Side-chain substitutions in a minibinder against a DUF4431 protein

The target is a DUF4431 domain-containing protein from Hyphomicrobium album, possibly represented here by a single domain.

Target sequence: MWRRGVGLLCALVMAAAPCAAQDACYAAGEDGAIAEGRLIERDDAIILKLPKPICLKGCEDSDNVPASGEIHVYALDDGLQKTLRSLIGKDVHLRGSFMGAHTQHHKAPIVMQVQEADEI

The starting binder is a helical protein of 88 residues: QPLSQGERSRREERRFAARVAPRIKAFVRRQGGDLTDEAVQAFTDALKPEFSDTQILFIEFLLDAIRARLIRARRAGAGERALPLVLQ

Predicted structure:
């Protein structure tokens, strides 16, 4: 019927738009954020290469980042930092918090303080 | 029950913060809230023997966040109150 057909068409359009353009960005400073990708090493930094770029909504201490396919990752726990280094070259699942880069020492537009890391 | 990887990591983050927070607060107070790039570099260079490269990177991140908060507080009219408010 007409209203059923209109509902289906609207659902198709809305599904395509939200999937392509309107997903919420990750939030800077939020605990428990997840990122997956391949770890590489660049200039003494550990970089997570993402299969697709993400965006970051900033906060008081972080600017917005509209899109990045790379995340500079680190852990303040020395044991976990050693684990991250051992995972270079592998696909990983990371949990932690994001912030926008803001110093010369950050090697990607987004940085992640990692609290959990597992090989996929 | 043993701690998960995440729980151990957060514990070590707290231990690190306890070691570094007094040093950062004293430094920021001594600078009068004016964190020039030169002063920050000298401070972090002095800390390098005590902290890992990753930990030094994070200290620089914290100092940049503190600097930005001080600028915002002063623009909001806090005046001399900006430093105590940011360091709470």
């Amino acid at each position: 019927m007409w209203r059923r057909g209109v509902g289906l068409l609207c659902a198709l359009v809305m599904a395509a738009a939200p999937c392509a353009a309107q997903d919420a960005c990750y939030a800077a400073g939020e605990d428990g954020a997840i990122a997956e990708g391949r770890l590489i090493e660049r200039d003494d930094a550990i970089i997570l290469k993402l299969p697709k770029p993400i965006c970051l909504k900033g906060c008081e201490d972080s600017d917005n980042v509209p899109a990045s396919g790379e995340i500079h990752v680190y852990a303040l726990d020395d044991g976990l930092q050693k684990t991250l280094r051992s995972l270079i070259g592998k696909d990983v699942h990371l949990r932690g918090s994001f912030m926008g880069a803001h110093t010369q020492h950050h090697k990607a537009p987004i940085v992640m303080q990692v609290q959990e890391a597992d090989e996929i | 029950q043993p701690l998960s990887q995440g729980e151990r990591s957060r514990r070590e983050e707290r231990r690190f913060a306890a070691r570094v927070a007094p040093r950062i607060k004293a430094f920021v107070r001594r600078q009068g809230g004016d964190l020039t790039d030169e002063a920050v570099q000298a401070f972090t260079d002095a800390l390098k023997p005590e902290f890992s490269d990753t930990q030094i990177l994070f200290i620089e991140f914290l100092l940049d966040a503190i600097r930005a908060r001080l600028i915002r507080a002063r623009r909001a009219g806090a005046g001399e109150r900006a430093l105590p408010l940011v360091l709470q």

The site on the target includes strand residues Tyr74, Met99 and Gln113 to Ala117, a loop bearing Leu76 and Asp77, a histidine-rich loop from His102 to His106, and an acidic stretch around Glu60. All structures and outcomes are computed by modelling the interface, and none is measured. Each design is compared with the template, the best design up to that point.

1. The substitutions L57K, F61L and A65S, all in binder helix 3, together rank far worse. In the template, Leu57 rests on target His105 and His106, Phe61 on Met99, His102 and His106, and Ala65 on Asp61. The design adds charge and removes an aromatic ring here, but has no reliable docked position, so individual effects cannot be traced.

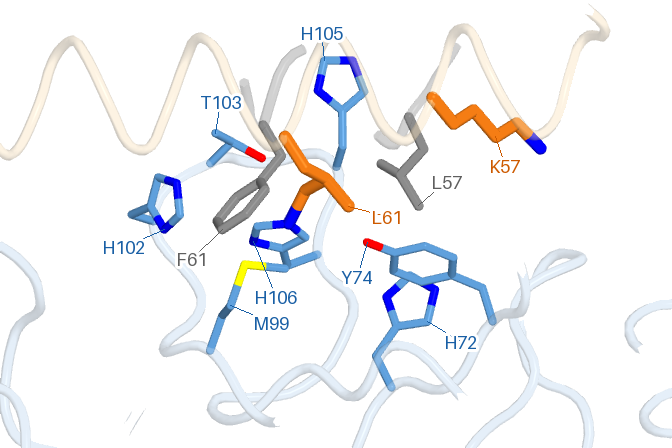
F61L and L57K near target Met99, His102, His105 and His106, with old side chains gray, new ones orange and target residues blue. Dashes in these pictures mark polar contacts in a single prediction; the discussion ignores those that don't recur across predictions.

2. Combining E12P, F61E and R72E is predicted to be strongly deleterious, and the model cannot place the binder with confidence. Binder Glu12 originally meets target Asp77, and Arg72 forms salt bridges with target Glu60 and Asp61. Proline may disrupt helix 1, Glu61 puts charge where a ring covered Met99, and Glu72 could repel the acidic stretch. Any of these might suffice.

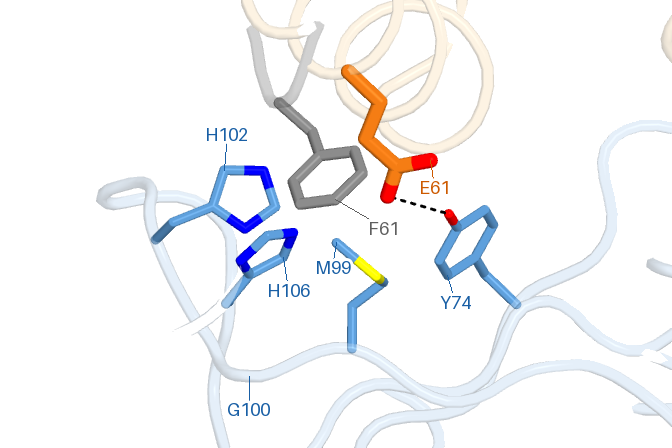
F61E near target Met99, His102 and His106.

3. V28A ranks worse. Neither side chain at this helix 1 position holds a steady contact with the target, so the interface offers no explanation. Packing within the binder may suffer.

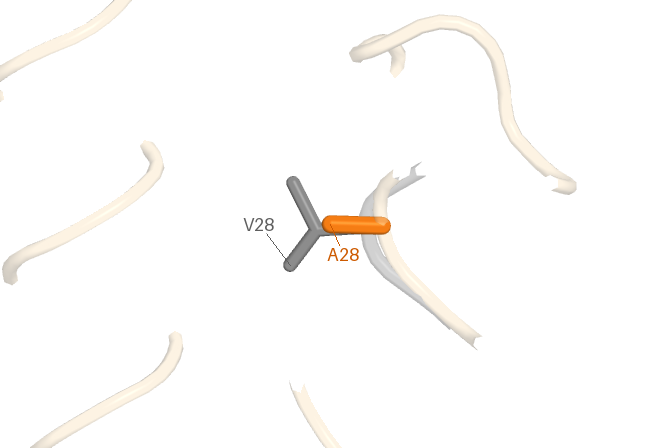
V28A, with no target residue close enough to draw.

4. With E13A, F61L and D64E, the design ranks far worse and its placement becomes uncertain. Alanine cannot make the hydrogen bonds that binder Glu13 forms with target Gln113 and Gln115, while the other substitutions both alter side chains lying against target His102. Their contributions cannot be separated.

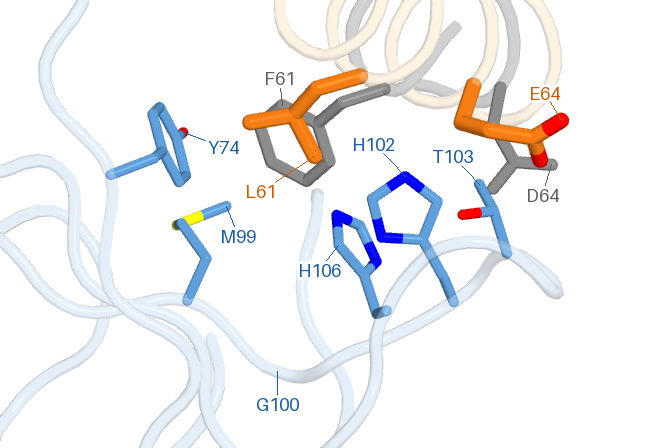
F61L and D64E near target Met99, His102 and His106, with the variant laid onto the earlier pose.

5. F61Y alone is predicted to be neutral, and the template is kept. The ring stays on target His102 and His106 but exchanges Met99 for Thr103. The binder shifts, and its Arg72 loses the salt bridge to target Glu60. The pocket appears to tolerate a hydroxyl without profiting from it.

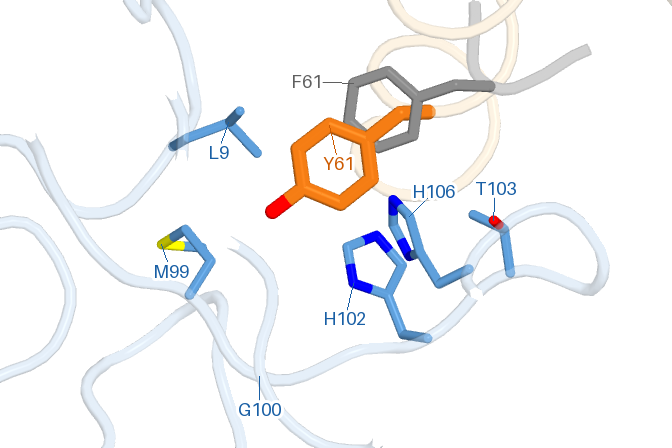
F61Y near target Met99, His102, Thr103 and His106.

6. S9F, T54L and F61L jointly rank far worse. Binder Ser9 lies against target Gln115, where phenylalanine may be too bulky, and Thr54 against Tyr74. No dependable complex emerges to test this. Every design containing F61L so far has fared badly, though always alongside other substitutions.

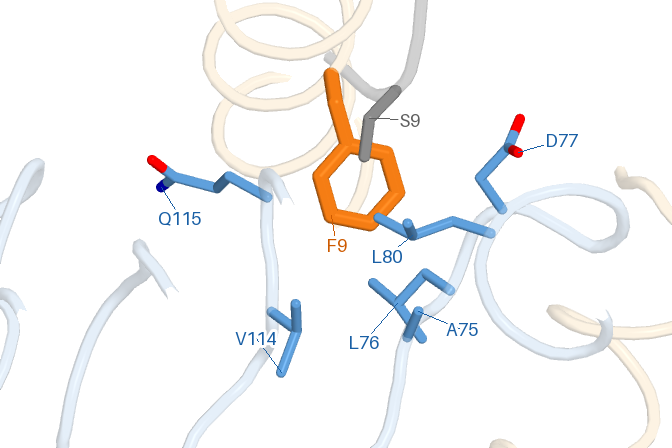
S9F near target Leu76, Leu80 and Gln115.

7. The set Q5I, S9Y and F58K is predicted to be strongly deleterious, leaving the binding mode unresolved. It removes binder Gln5, which hydrogen-bonds to the backbone of target Ala117, and enlarges Ser9. It also puts a charge in place of Phe58, which covers target Tyr74 and Leu76. Each is a plausible cause.

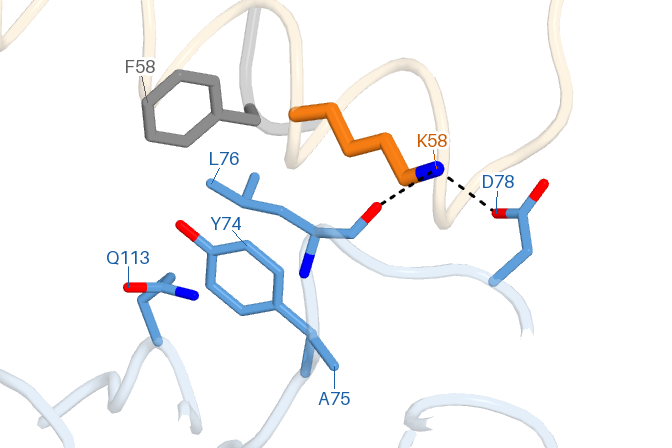
F58K near target Tyr74, Leu76 and Gln113.

8. G6S, T54P and F61Y together rank better, and this design becomes the template. Binder residue 6 only grazes target Gln115 and Glu116, before and after. Pro54 keeps the contact with target Tyr74 and adds Gln81, although binder Phe58 leaves Tyr74. Tyr61 retains the packing of phenylalanine and hydrogen-bonds to the backbone of target Asp61 and Gly100. This design alone cannot apportion the gain.

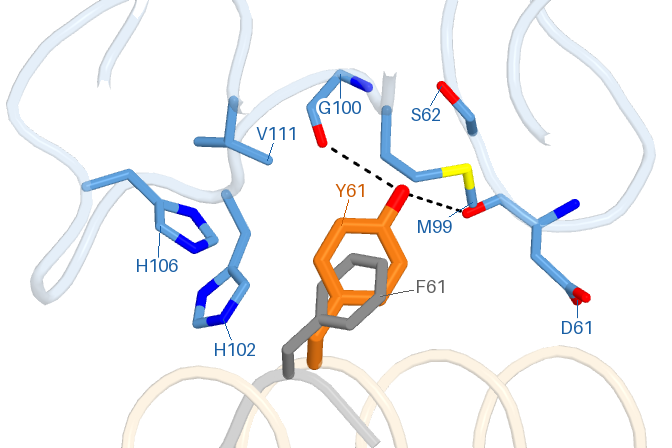
F61Y near target Asp61, Met99, Gly100, His102 and His106.

9. The reversion S6G is predicted to be beneficial and is carried forward. Glycine is as marginal to target Gln115 and Glu116 as serine, and binder Arg10 even loses a hydrogen bond to Gln115. The contacts do not account for the result, but serine is evidently unnecessary for the preceding gain.

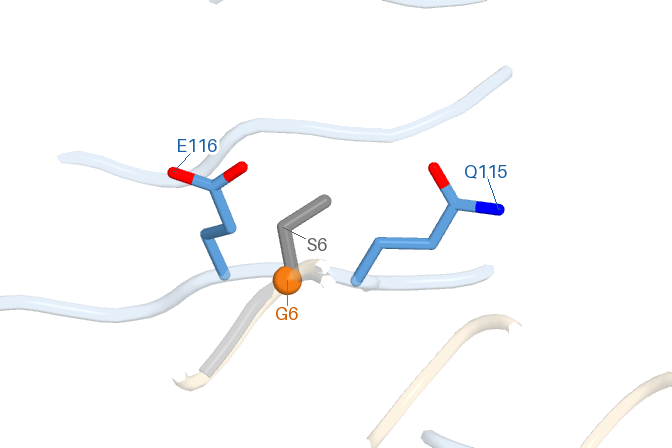
S6G near target Gln115 and Glu116.

10. R10Y ranks far worse. Binder Arg10 lies against target Gln115, whereas tyrosine finds no steady partner. Binder Glu13 also stops packing on Gln115, and Glu12 approaches the like-charged target Asp77. A rigid, neutral ring may unsettle the way helix 1 sits on this polar surface.

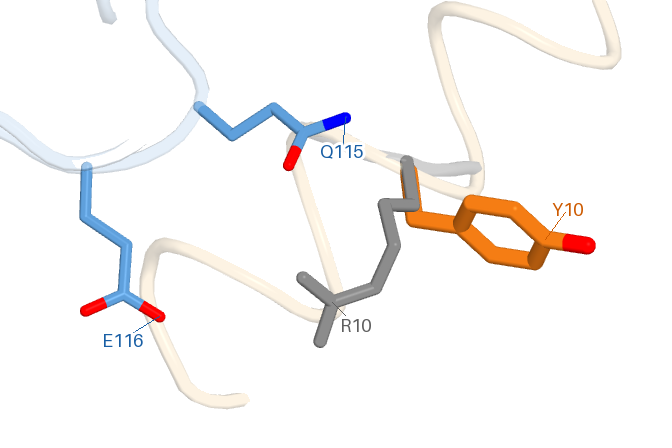
R10Y near target Gln115 and Glu116.

11. Y61F leaves the ranking essentially unchanged, so tyrosine stays. Phenylalanine gives up the hydrogen bond to the backbone of target Asp61 but still covers Met99, His102 and His106, suggesting that the ring matters more than the hydroxyl. This design differs from the start only by T54P, which points to proline as the source of the gain in design 8. Its rigid ring may suit the beginning of helix 3.

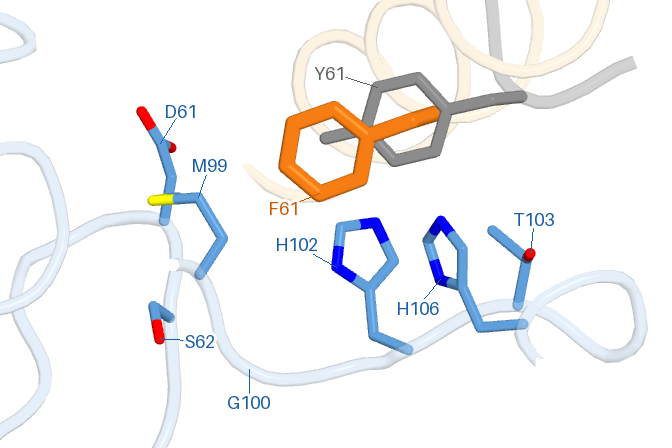
Y61F near target Asp61, Met99, His102 and His106.

12. Q5V is predicted to be strongly deleterious. Valine still touches target Leu80 but loses Glu116 and the hydrogen bond to the Ala117 backbone. The binder moves: its Gln41 gains target Gln104, while its Glu13 and Pro54 cease packing on Gln115 and Tyr74, respectively. A short nonpolar side chain seems unable to anchor this end of helix 1.

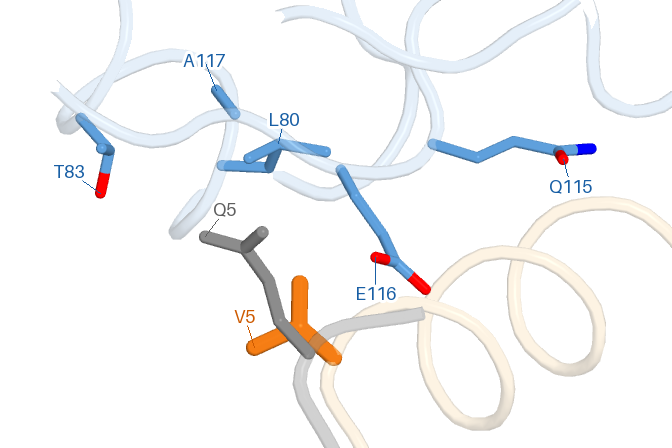
Q5V near target Leu80, Glu116 and Ala117.

13. Though chemically modest, E13Q ranks far worse. Glutamine keeps target Leu76 and the hydrogen bond to Gln113, but both packing and hydrogen bonding with Gln115 disappear, and binder Arg10 leaves Gln115 too. A carboxylate, which accepts hydrogen bonds at both oxygens, probably bridges the target glutamines better than an amide.

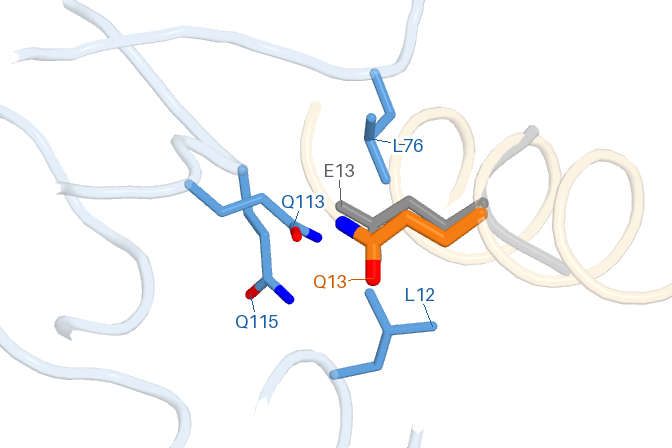
E13Q near target Leu76, Gln113 and Gln115, with the old binder laid onto the new pose.

14. D37N, in helix 2, ranks far better and gives the new template. Aspartate has no steady target contact, whereas asparagine settles against target His102. As the binder repositions, its Ser9 hydrogen-bonds to the Gln115 backbone, Glu12 reaches Leu76 and Gln41 meets Thr103. The contacts of binder Arg10 with Gln115, Pro54 with Tyr74 and Gln55 with the Leu76 backbone are lost. Removing a negative charge may let helix 2 approach a target that carries acidic residues nearby.

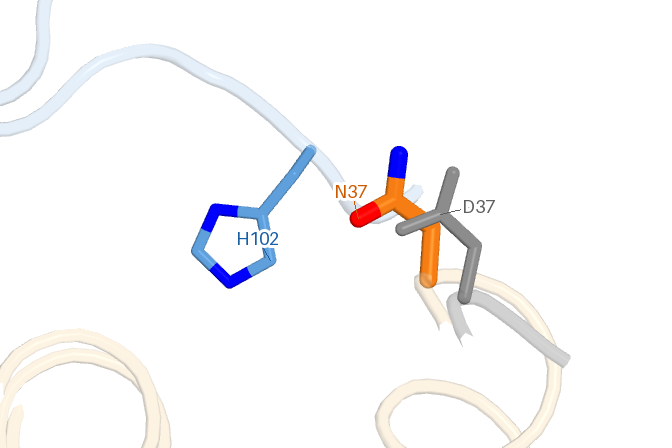
D37N beside target His102, with the old binder laid onto the new pose.

15. K48Y is predicted to be neutral and is not adopted. Both side chains lie against target His105 from helix 2, so this contact appears to need no positive charge.

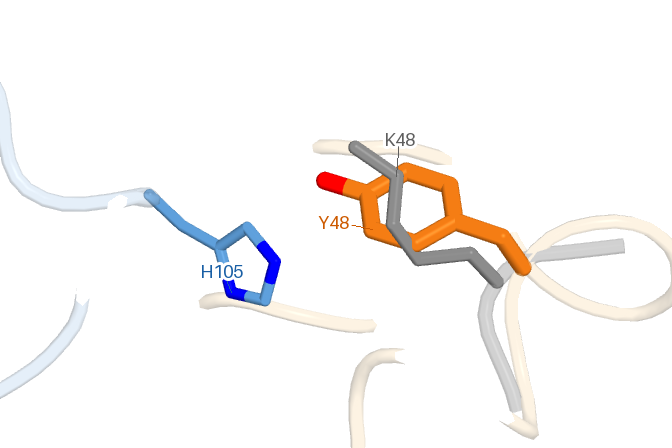
K48Y beside target His105.

16. Y61F ranks about level with the template, which keeps tyrosine. In the shifted complex, binder Tyr61 packs on target Ser97 and Met99 and hydrogen-bonds to Ser97. Phenylalanine preserves the packing, loses the bond and adds Gln113. The hydroxyl again looks dispensable.

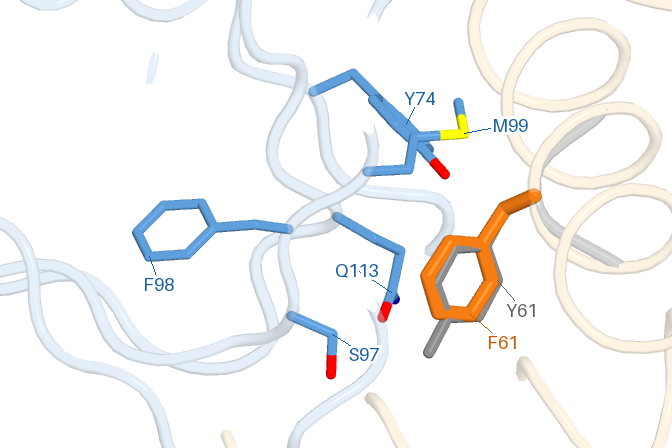
Y61F near target Ser97, Met99 and Gln113, with the old binder laid onto the new pose.

17. F16D is predicted to be neutral, and the template stands. Aspartate only skims target Leu76, on which phenylalanine rests. Binder Glu13, Lys48 and Pro54 lose packing on Gln115, His105 and Gln81, respectively, and Glu12 nears target Asp77. A new salt bridge from binder Arg8 to Asp77 may offset these costs.

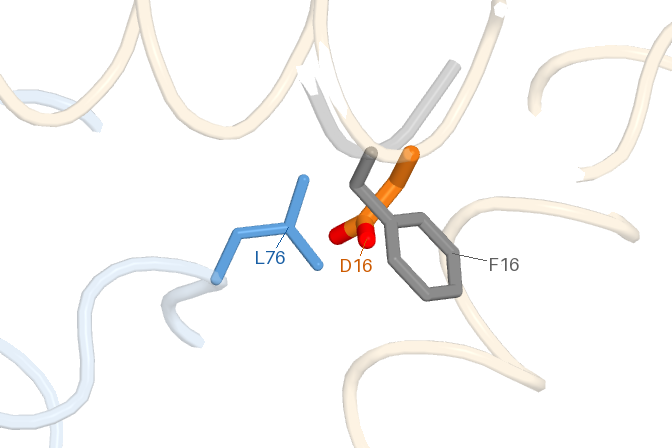
F16D beside target Leu76.

The best design overall is design 14, which carries D37N, T54P and F61Y. It ranks far better than the start and has a confidently predicted interface.

Final sequence: QPLSQGERSRREERRFAARVAPRIKAFVRRQGGDLTNEAVQAFTDALKPEFSDPQILFIEYLLDAIRARLIRARRAGAGERALPLVLQ

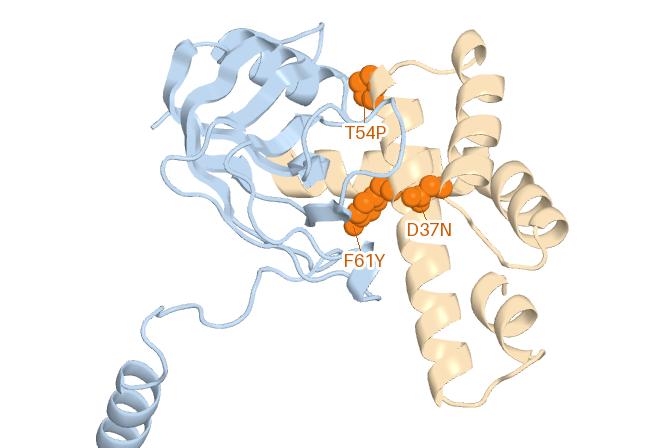
The final complex, with the target pale blue, the binder pale orange and side chains that differ from the start as orange spheres.

On helix 1, the predictions favor polar anchors: Gln5 reaching the target Ala117 backbone, and Glu13 bridging Gln113 and Gln115. On helix 2, they favor neutral Asn37 beside target His102. On helix 3, they favor Pro54 near target Gln81 and either phenylalanine or tyrosine at 61 against Met99. Binder Leu57 and Phe58 pack around target Tyr74 and Leu76, Glu60 hydrogen-bonds to the histidine-rich loop, and Arg67 pairs with target Glu60 and Asp63, although none of these is tested alone. Binder positions 16 and 48 tolerate the alternatives tried.

The predictions disfavor valine at binder position 5, serine at 6, tyrosine at 10, glutamine at 13, alanine at 28 and aspartate at 37. Bulky rings at 9, lysine at 57 or 58 and nonaromatic residues at 61 also merit caution, though the evidence against them comes only from combined substitutions.